Minibinder design against a Kribbella recombinase protein

A tryptophan on a target helix, with an arginine on one side and an aspartate on the other, is the most distinctive residue of this site. The target is a resolvase/invertase-type recombinase catalytic domain-containing protein from Kribbella, and the binder is a helical minibinder of 79 residues. All structures and binding effects here are computed, and only experiments could confirm them.

Target sequence: MTSSELYGFLHEDAFTSARQADDARSRMAAFAERWDFRLTKVYAEVGGNASSAFEQLREAVNEHGVPVVVHSAAHLAPYGDVRTILNELEEPSGLPVMASEAY

Starting design: EEEEAEEIIEEVLGELGREDAAELRRGERPLVEIVKEAREARRSRAARRRYFREMSRARGPRARAYWLILMVVEERARR

This is the structural model for those sequences.
Amino acid sequence: MTSSELYGFLHEDAFTSARQADDARSRMAAFAERWDFRLTKVYAEVGGNASSAFEQLREAVNEHGVPVVVHSAAHLAPYGDVRTILNELEEPSGLPVMASEAY
Amino acid sequence: EEEEAEEIIEEVLGELGREDAAELRRGERPLVEIVKEAREARRSRAARRRYFREMSRARGPRARAYWLILMVVEERARR
Repeated sequence: MTSSELYGFLHEDAFTSARQADDARSRMAAFAERWDFRLTKVYAEVGGNASSAFEQLREAVNEHGVPVVVHSAAHLAPYGDVRTILNELEEPSGLPVMASEAY
Repeated sequence: EEEEAEEIIEEVLGELGREDAAELRRGERPLVEIVKEAREARRSRAARRRYFREMSRARGPRARAYWLILMVVEERARR
């Protein structure tokens, strides 16, 4: 049986250390494994004003219909209204945006 | 058990907002059946694949209900 694809998103400068960011990536991978997803790409904002990782995620989700896991929905706040963003990311796959923070 | 299932349902409906909760209560599928399926999804890969398939087909507030139910069931099972 083949696992469904999953894209990850996190905002690295929301963490106070590289260790916390690495831990968040590990939780995201554990989340994917727990629920039988294949985590094929992690889009990570590394600071600055470019927002290029988020734009790339949005474009890929719209093109491929792959569901999304975020570290926390709070990481979407810099890009606008979080509820609007969640609805946009969820529409192509039909799956809600999931959160790995607790895993 | 039935009391725990009702607690889970009330918790999830509280998270969804009033209009979404009312819509879900009027749905054809009893929410207690979704709780039962979420418990099975924790224990079986086949049940898990079915659960996510149903969640994707539901879309919108109903999909969020499937997700929230699964998360509450998972949280209560962990110690």

The binder meets the target mainly through its fourth and fifth helices. Each new design is made from, and compared with, the best so far, called the working design.

Design 1. The R64H variant is predicted to have impaired binding. Binder Arg64, on helix 5, forms a salt bridge with target Glu90 and a hydrogen bond to Asn87, although it lies near the target's like-charged Arg83. Histidine, shorter and mostly neutral, probably cannot replace those bonds, but the variant has no reliable model to show this.

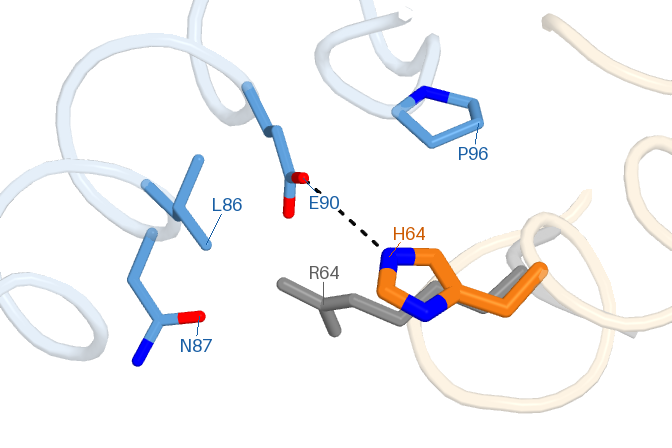
R64H, with the old side chain in gray, the new one in orange, and target Asn87, Glu90 and Pro96 in blue. Here and below, any dashes link polar atoms that lie close in one sampled model; only those that persist from model to model count as bonds in the text.

Design 2. G17D/R59G likely makes a far better binder, by the prediction. Both mutations are in binder loops. Gly17 has no steady contact, whereas Asp17 forms a salt bridge with target Arg83. Gly59 gives up the arginine's bonds to target Glu91 and only grazes Gly94, while binder Arg48 gains packing against target Asp36. The new charge pair is a plausible cause, but neither mutation is tested alone. Both enter the working design.

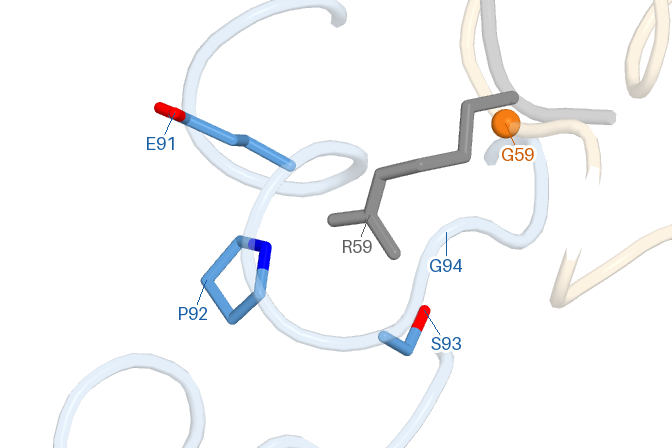
R59G beside target Glu91, Pro92, Ser93 and Gly94.

Design 3. F52T is predicted to be a large setback. Binder Phe52, on helix 4, rests against target Trp35, Phe37 and Leu95. The variant cannot be placed with confidence, but a small, polar threonine would presumably leave much of this hydrophobic patch uncovered.

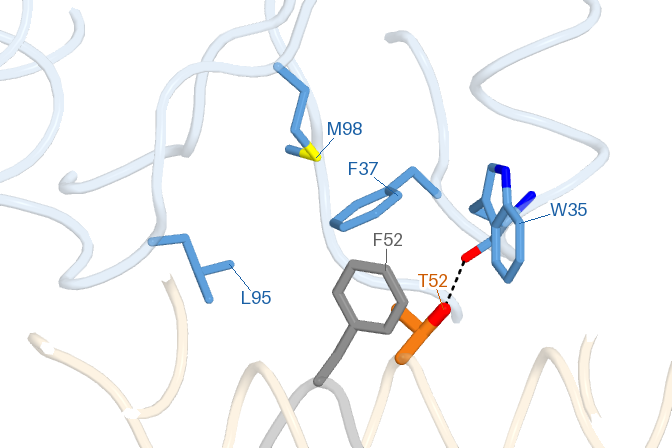
F52T with target Trp35, Phe37, Leu95 and Met98.

Design 4. The E74L variant shows much poorer computed binding. Binder Glu74, on helix 5, pairs with target Arg34 and lies against Trp35. Leucine's position is uncertain, but it cannot form a salt bridge, which suggests that hydrophobic contact is no substitute for the charge here.

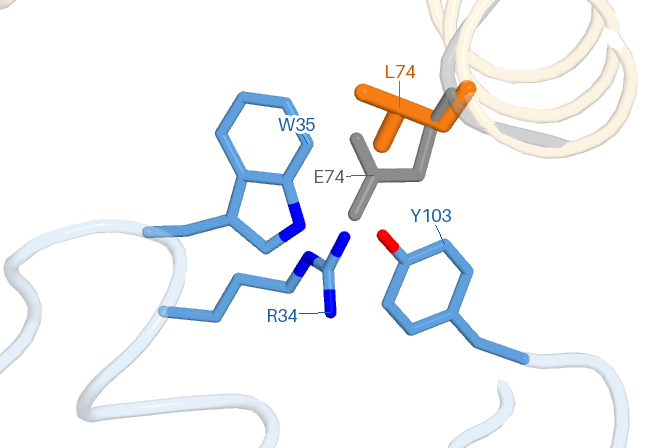
E74L with target Arg34, Trp35 and Tyr103.

Design 5. L70E is expected to be strongly detrimental to binding. Binder Leu70, on helix 5, gives target Trp35 a nonpolar neighbour. No dependable complex emerges with glutamate, possibly because burying a charge against the indole ring is costly.

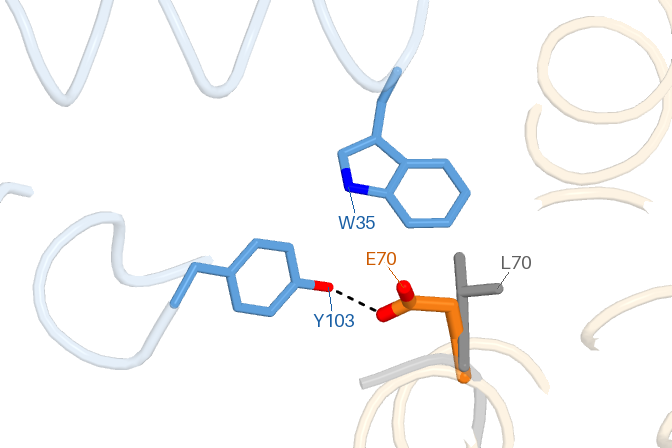
L70E with target Trp35 and Tyr103.

Design 6. The A63W variant is severely impaired in modelled binding. Binder Ala63, on helix 5, just brushes target Gly94 and Pro96. The variant's arrangement is unresolved, but there is probably too little room for tryptophan so close to this target loop.

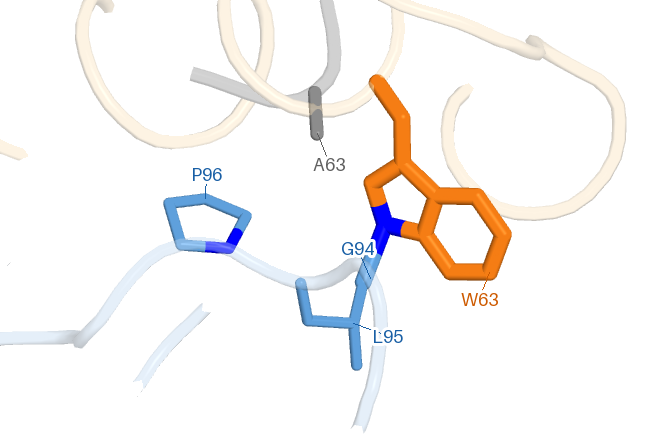
A63W with target Gly94, Leu95 and Pro96.

Design 7. R45K is predicted to be about on par with the working design. Binder Arg45, on helix 4, lies against target Asp36 and forms a salt bridge with it. Lysine keeps the packing without the bridge, so a long, positive side chain may be enough. The working design retains arginine.

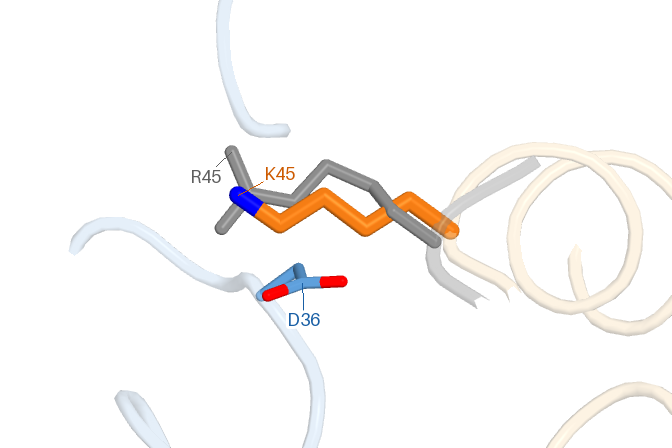
R45K beside target Asp36.

Design 8. R53S/L70E is likely a major setback for computed binding. Binder Arg53, on helix 4, has no steady target partner, while Leu70 touches target Trp35. The variant yields no trustworthy complex. L70E alone does comparable harm in design 5, so the effect of R53S remains unknown.

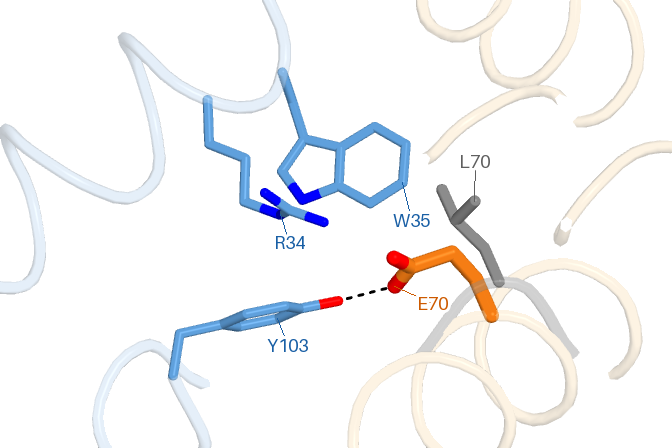
L70E with target Arg34, Trp35 and Tyr103.

Design 9. The A63L variant shows far poorer predicted binding. Where binder Ala63 lightly meets target Gly94 and Pro96, leucine finds no convincing placement. It is considerably smaller than tryptophan, which suggests that even moderate bulk crowds this spot.

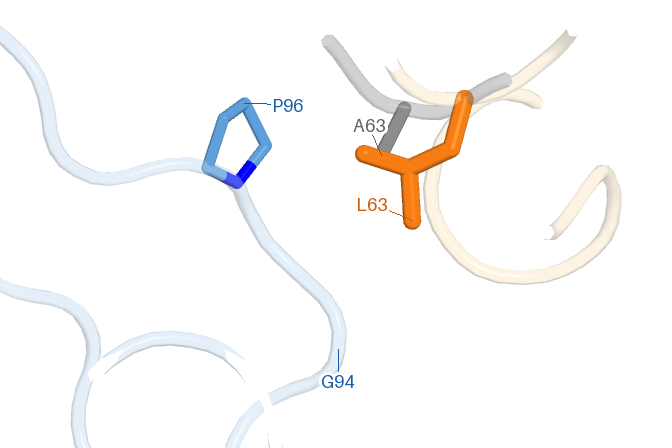
A63L beside target Gly94 and Pro96.

Design 10. S56I is computed to be highly detrimental to binding. Binder Ser56, on helix 4, hydrogen-bonds to the backbone of target Ser93 and sits against Leu95. Isoleucine lacks the hydroxyl and adds branched bulk. Either could matter, and the model is too uncertain to separate them.

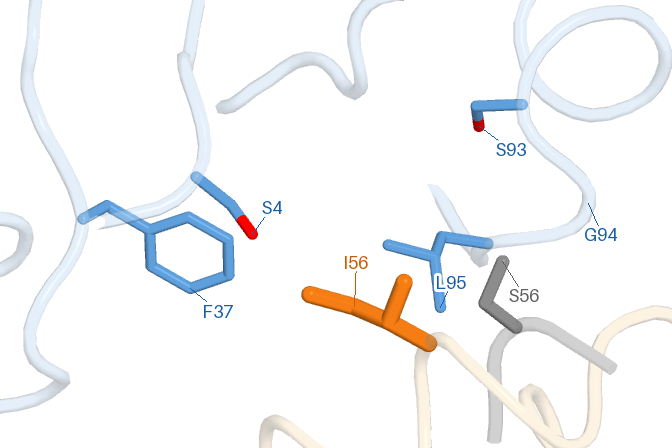
S56I with target Phe37, Ser93, Gly94 and Leu95.

Design 11. For the F52I variant, predicted binding is greatly impaired. Isoleucine keeps the binder position hydrophobic, yet gives no reliable fit against target Trp35, Phe37 and Leu95. Together with F52T, this suggests that the patch needs the reach and flat face of the phenylalanine ring.

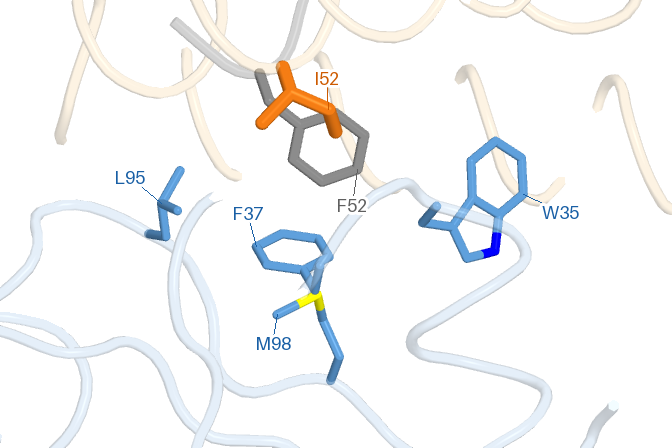
F52I with target Trp35, Phe37, Leu95 and Met98.

Design 12. R48S/R49A is expected to make a poorer binder than the working design. On helix 4, binder Arg48 lies along target Trp35 and forms a salt bridge with Asp36, despite the nearby target Arg34. Serine loses the bridge and only skims Trp35, while binder Ala49 keeps the arginine's contact with target Met1. The contacts point toward position 48, though the two mutations are not separated.

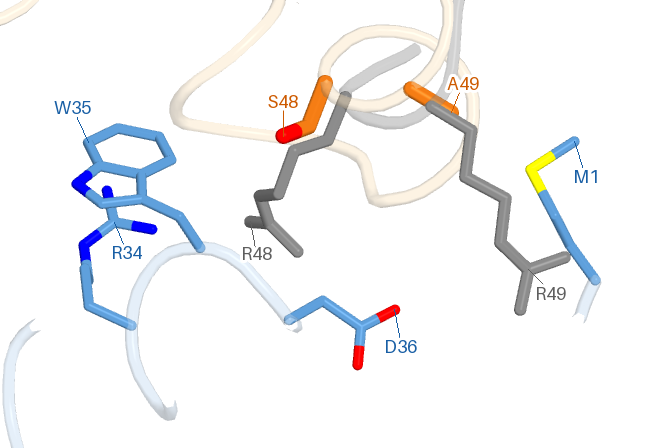
R48S/R49A with target Met1, Arg34, Trp35 and Asp36.

Design 13. R42V/S56F is predicted to be a large setback. Binder Arg42, on helix 3, makes a backbone hydrogen bond to target Arg34, and binder Ser56 bonds to target Ser93. The variant's contacts cannot be assigned. Phenylalanine may cause the same trouble as isoleucine at position 56, but valine could also contribute.

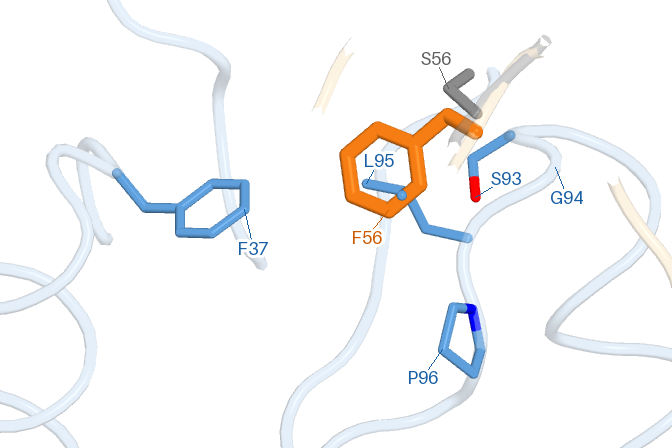
S56F laid onto the earlier design's pose, with target Phe37, Ser93, Gly94 and Leu95.

Design 14. The M71Q variant shows better modelled binding. Binder Met71, on helix 5, presses against target Trp35, whereas glutamine makes only faint contact with Trp35 and Tyr103. Binder Trp67 now packs against target Trp35 as well, so the gain may come from letting the two rings meet. Gln71 joins the working design.

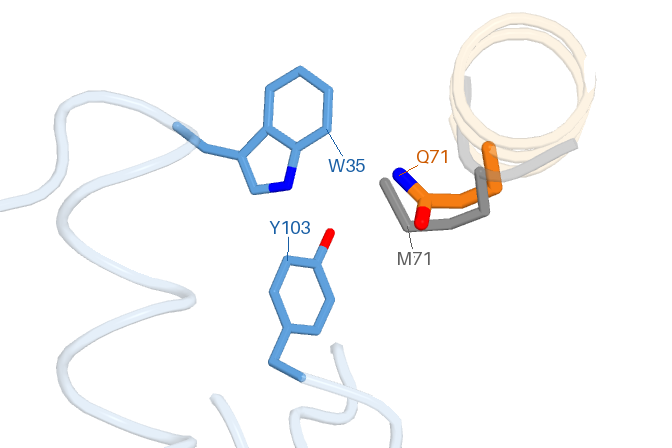
M71Q with target Trp35 and Tyr103.

Design 15. V73A is predicted to be beneficial for binding. Neither valine nor alanine at this helix 5 position makes steady contact with the target, so the interface contacts do not explain the gain. Ala73 is carried forward.

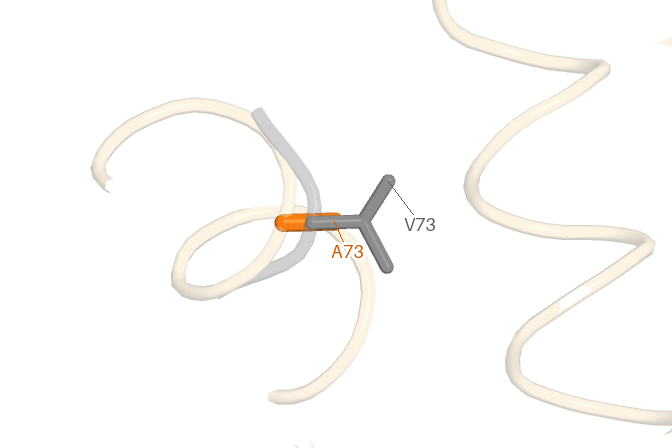
V73A, with no target residue close enough to be drawn.

Design 16. The R45N variant is sharply impaired in computed binding. Binder Arg45 reaches target Asp36, but the asparagine variant has no well-defined complex. Since lysine is tolerated, the likely cause is lost length, lost charge or both.

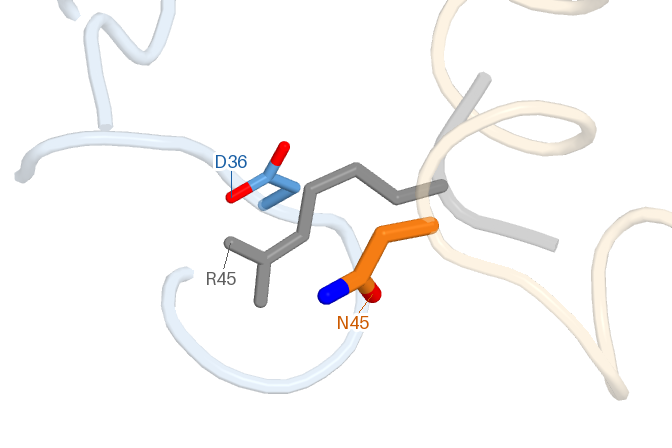
R45N beside target Asp36.

Design 17. D17Q/F52Y is predicted to make a far poorer binder. Binder Gln17 trades the salt bridge with target Arg83 for a hydrogen bond. Binder Tyr52 still touches target Phe37 and bonds to the backbone of Trp35, but no longer packs against Trp35 or Leu95. Nearby, binder Arg48 gains a hydrogen bond to the backbone of target Arg34, binder Arg42 loses its bond to that residue, and binder Arg45 loses its packing on target Asp36. The added hydroxyl may shift the interface, but either mutation could be responsible.

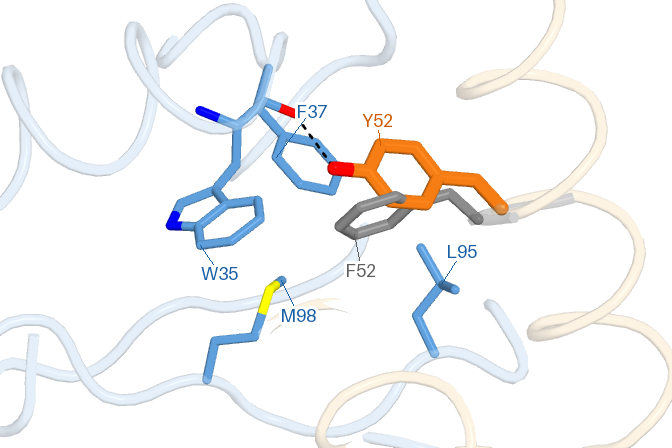
F52Y with target Trp35, Phe37, Leu95 and Met98.

Design 18. R45H is likely a major setback for modelled binding. Binder Arg45 pairs with target Asp36, and no credible arrangement is found for histidine. Like asparagine, it is shorter and largely uncharged, which supports a need for a long, positive side chain.

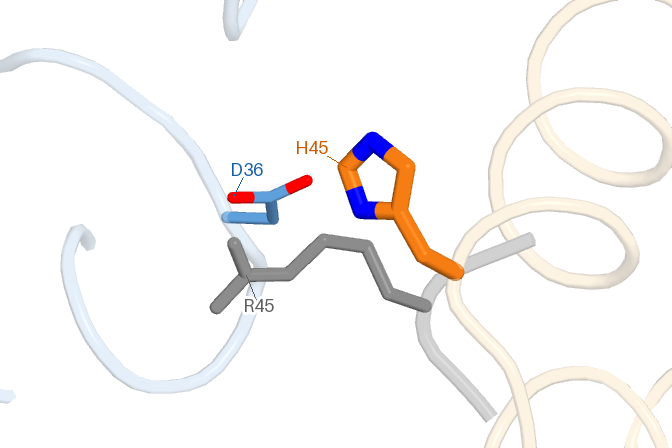
R45H beside target Asp36.

The best overall is design 15, which carries G17D/R59G/M71Q/V73A. It is predicted to bind far better than the starting design, and its interface is modelled with confidence.

Final design: EEEEAEEIIEEVLGELDREDAAELRRGERPLVEIVKEAREARRSRAARRRYFREMSRAGGPRARAYWLILQVAEERARR

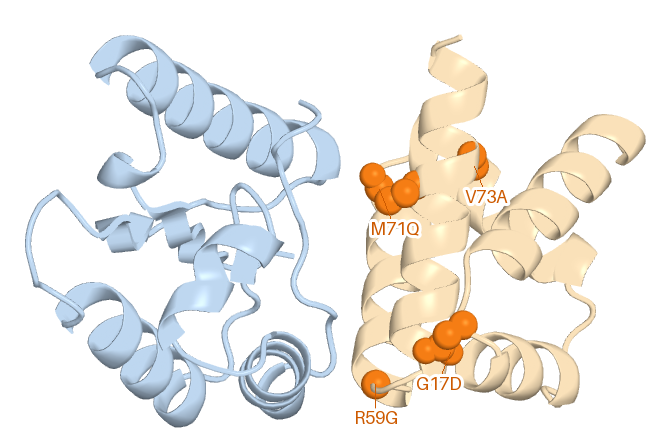
The final complex, with the target in pale blue, the binder in pale orange and the side chains that differ from the start as orange spheres.

The predictions favor a binder that surrounds target Trp35 and covers the neighbouring hydrophobic surface. Binder Phe52 and Leu70 are central to this, with Trp67 and Met55 extending the contact to target Pro96, although those last two are never varied. Position 52 does best with phenylalanine, position 70 with leucine over glutamate, and position 71 with glutamine over methionine.

Around that core, they favor complementary charges: binder Glu74 for target Arg34, and arginine or lysine at binder position 45 for target Asp36. Binder Arg48 against target Asp36 and binder Asp17 against target Arg83 also look useful, on the evidence of paired mutations only. Binder Arg64 is preferred to histidine in the starting design, though its original bonds are absent from the final model.

Beside target Ser93 to Pro96, the predictions favor small binder residues, with serine at 56 for its hydrogen bond and alanine at 63. The changes to avoid are added bulk at those two positions, loss of the ring at 52, an acid at 70, a hydrophobic replacement at 74, and a short, neutral side chain at 45.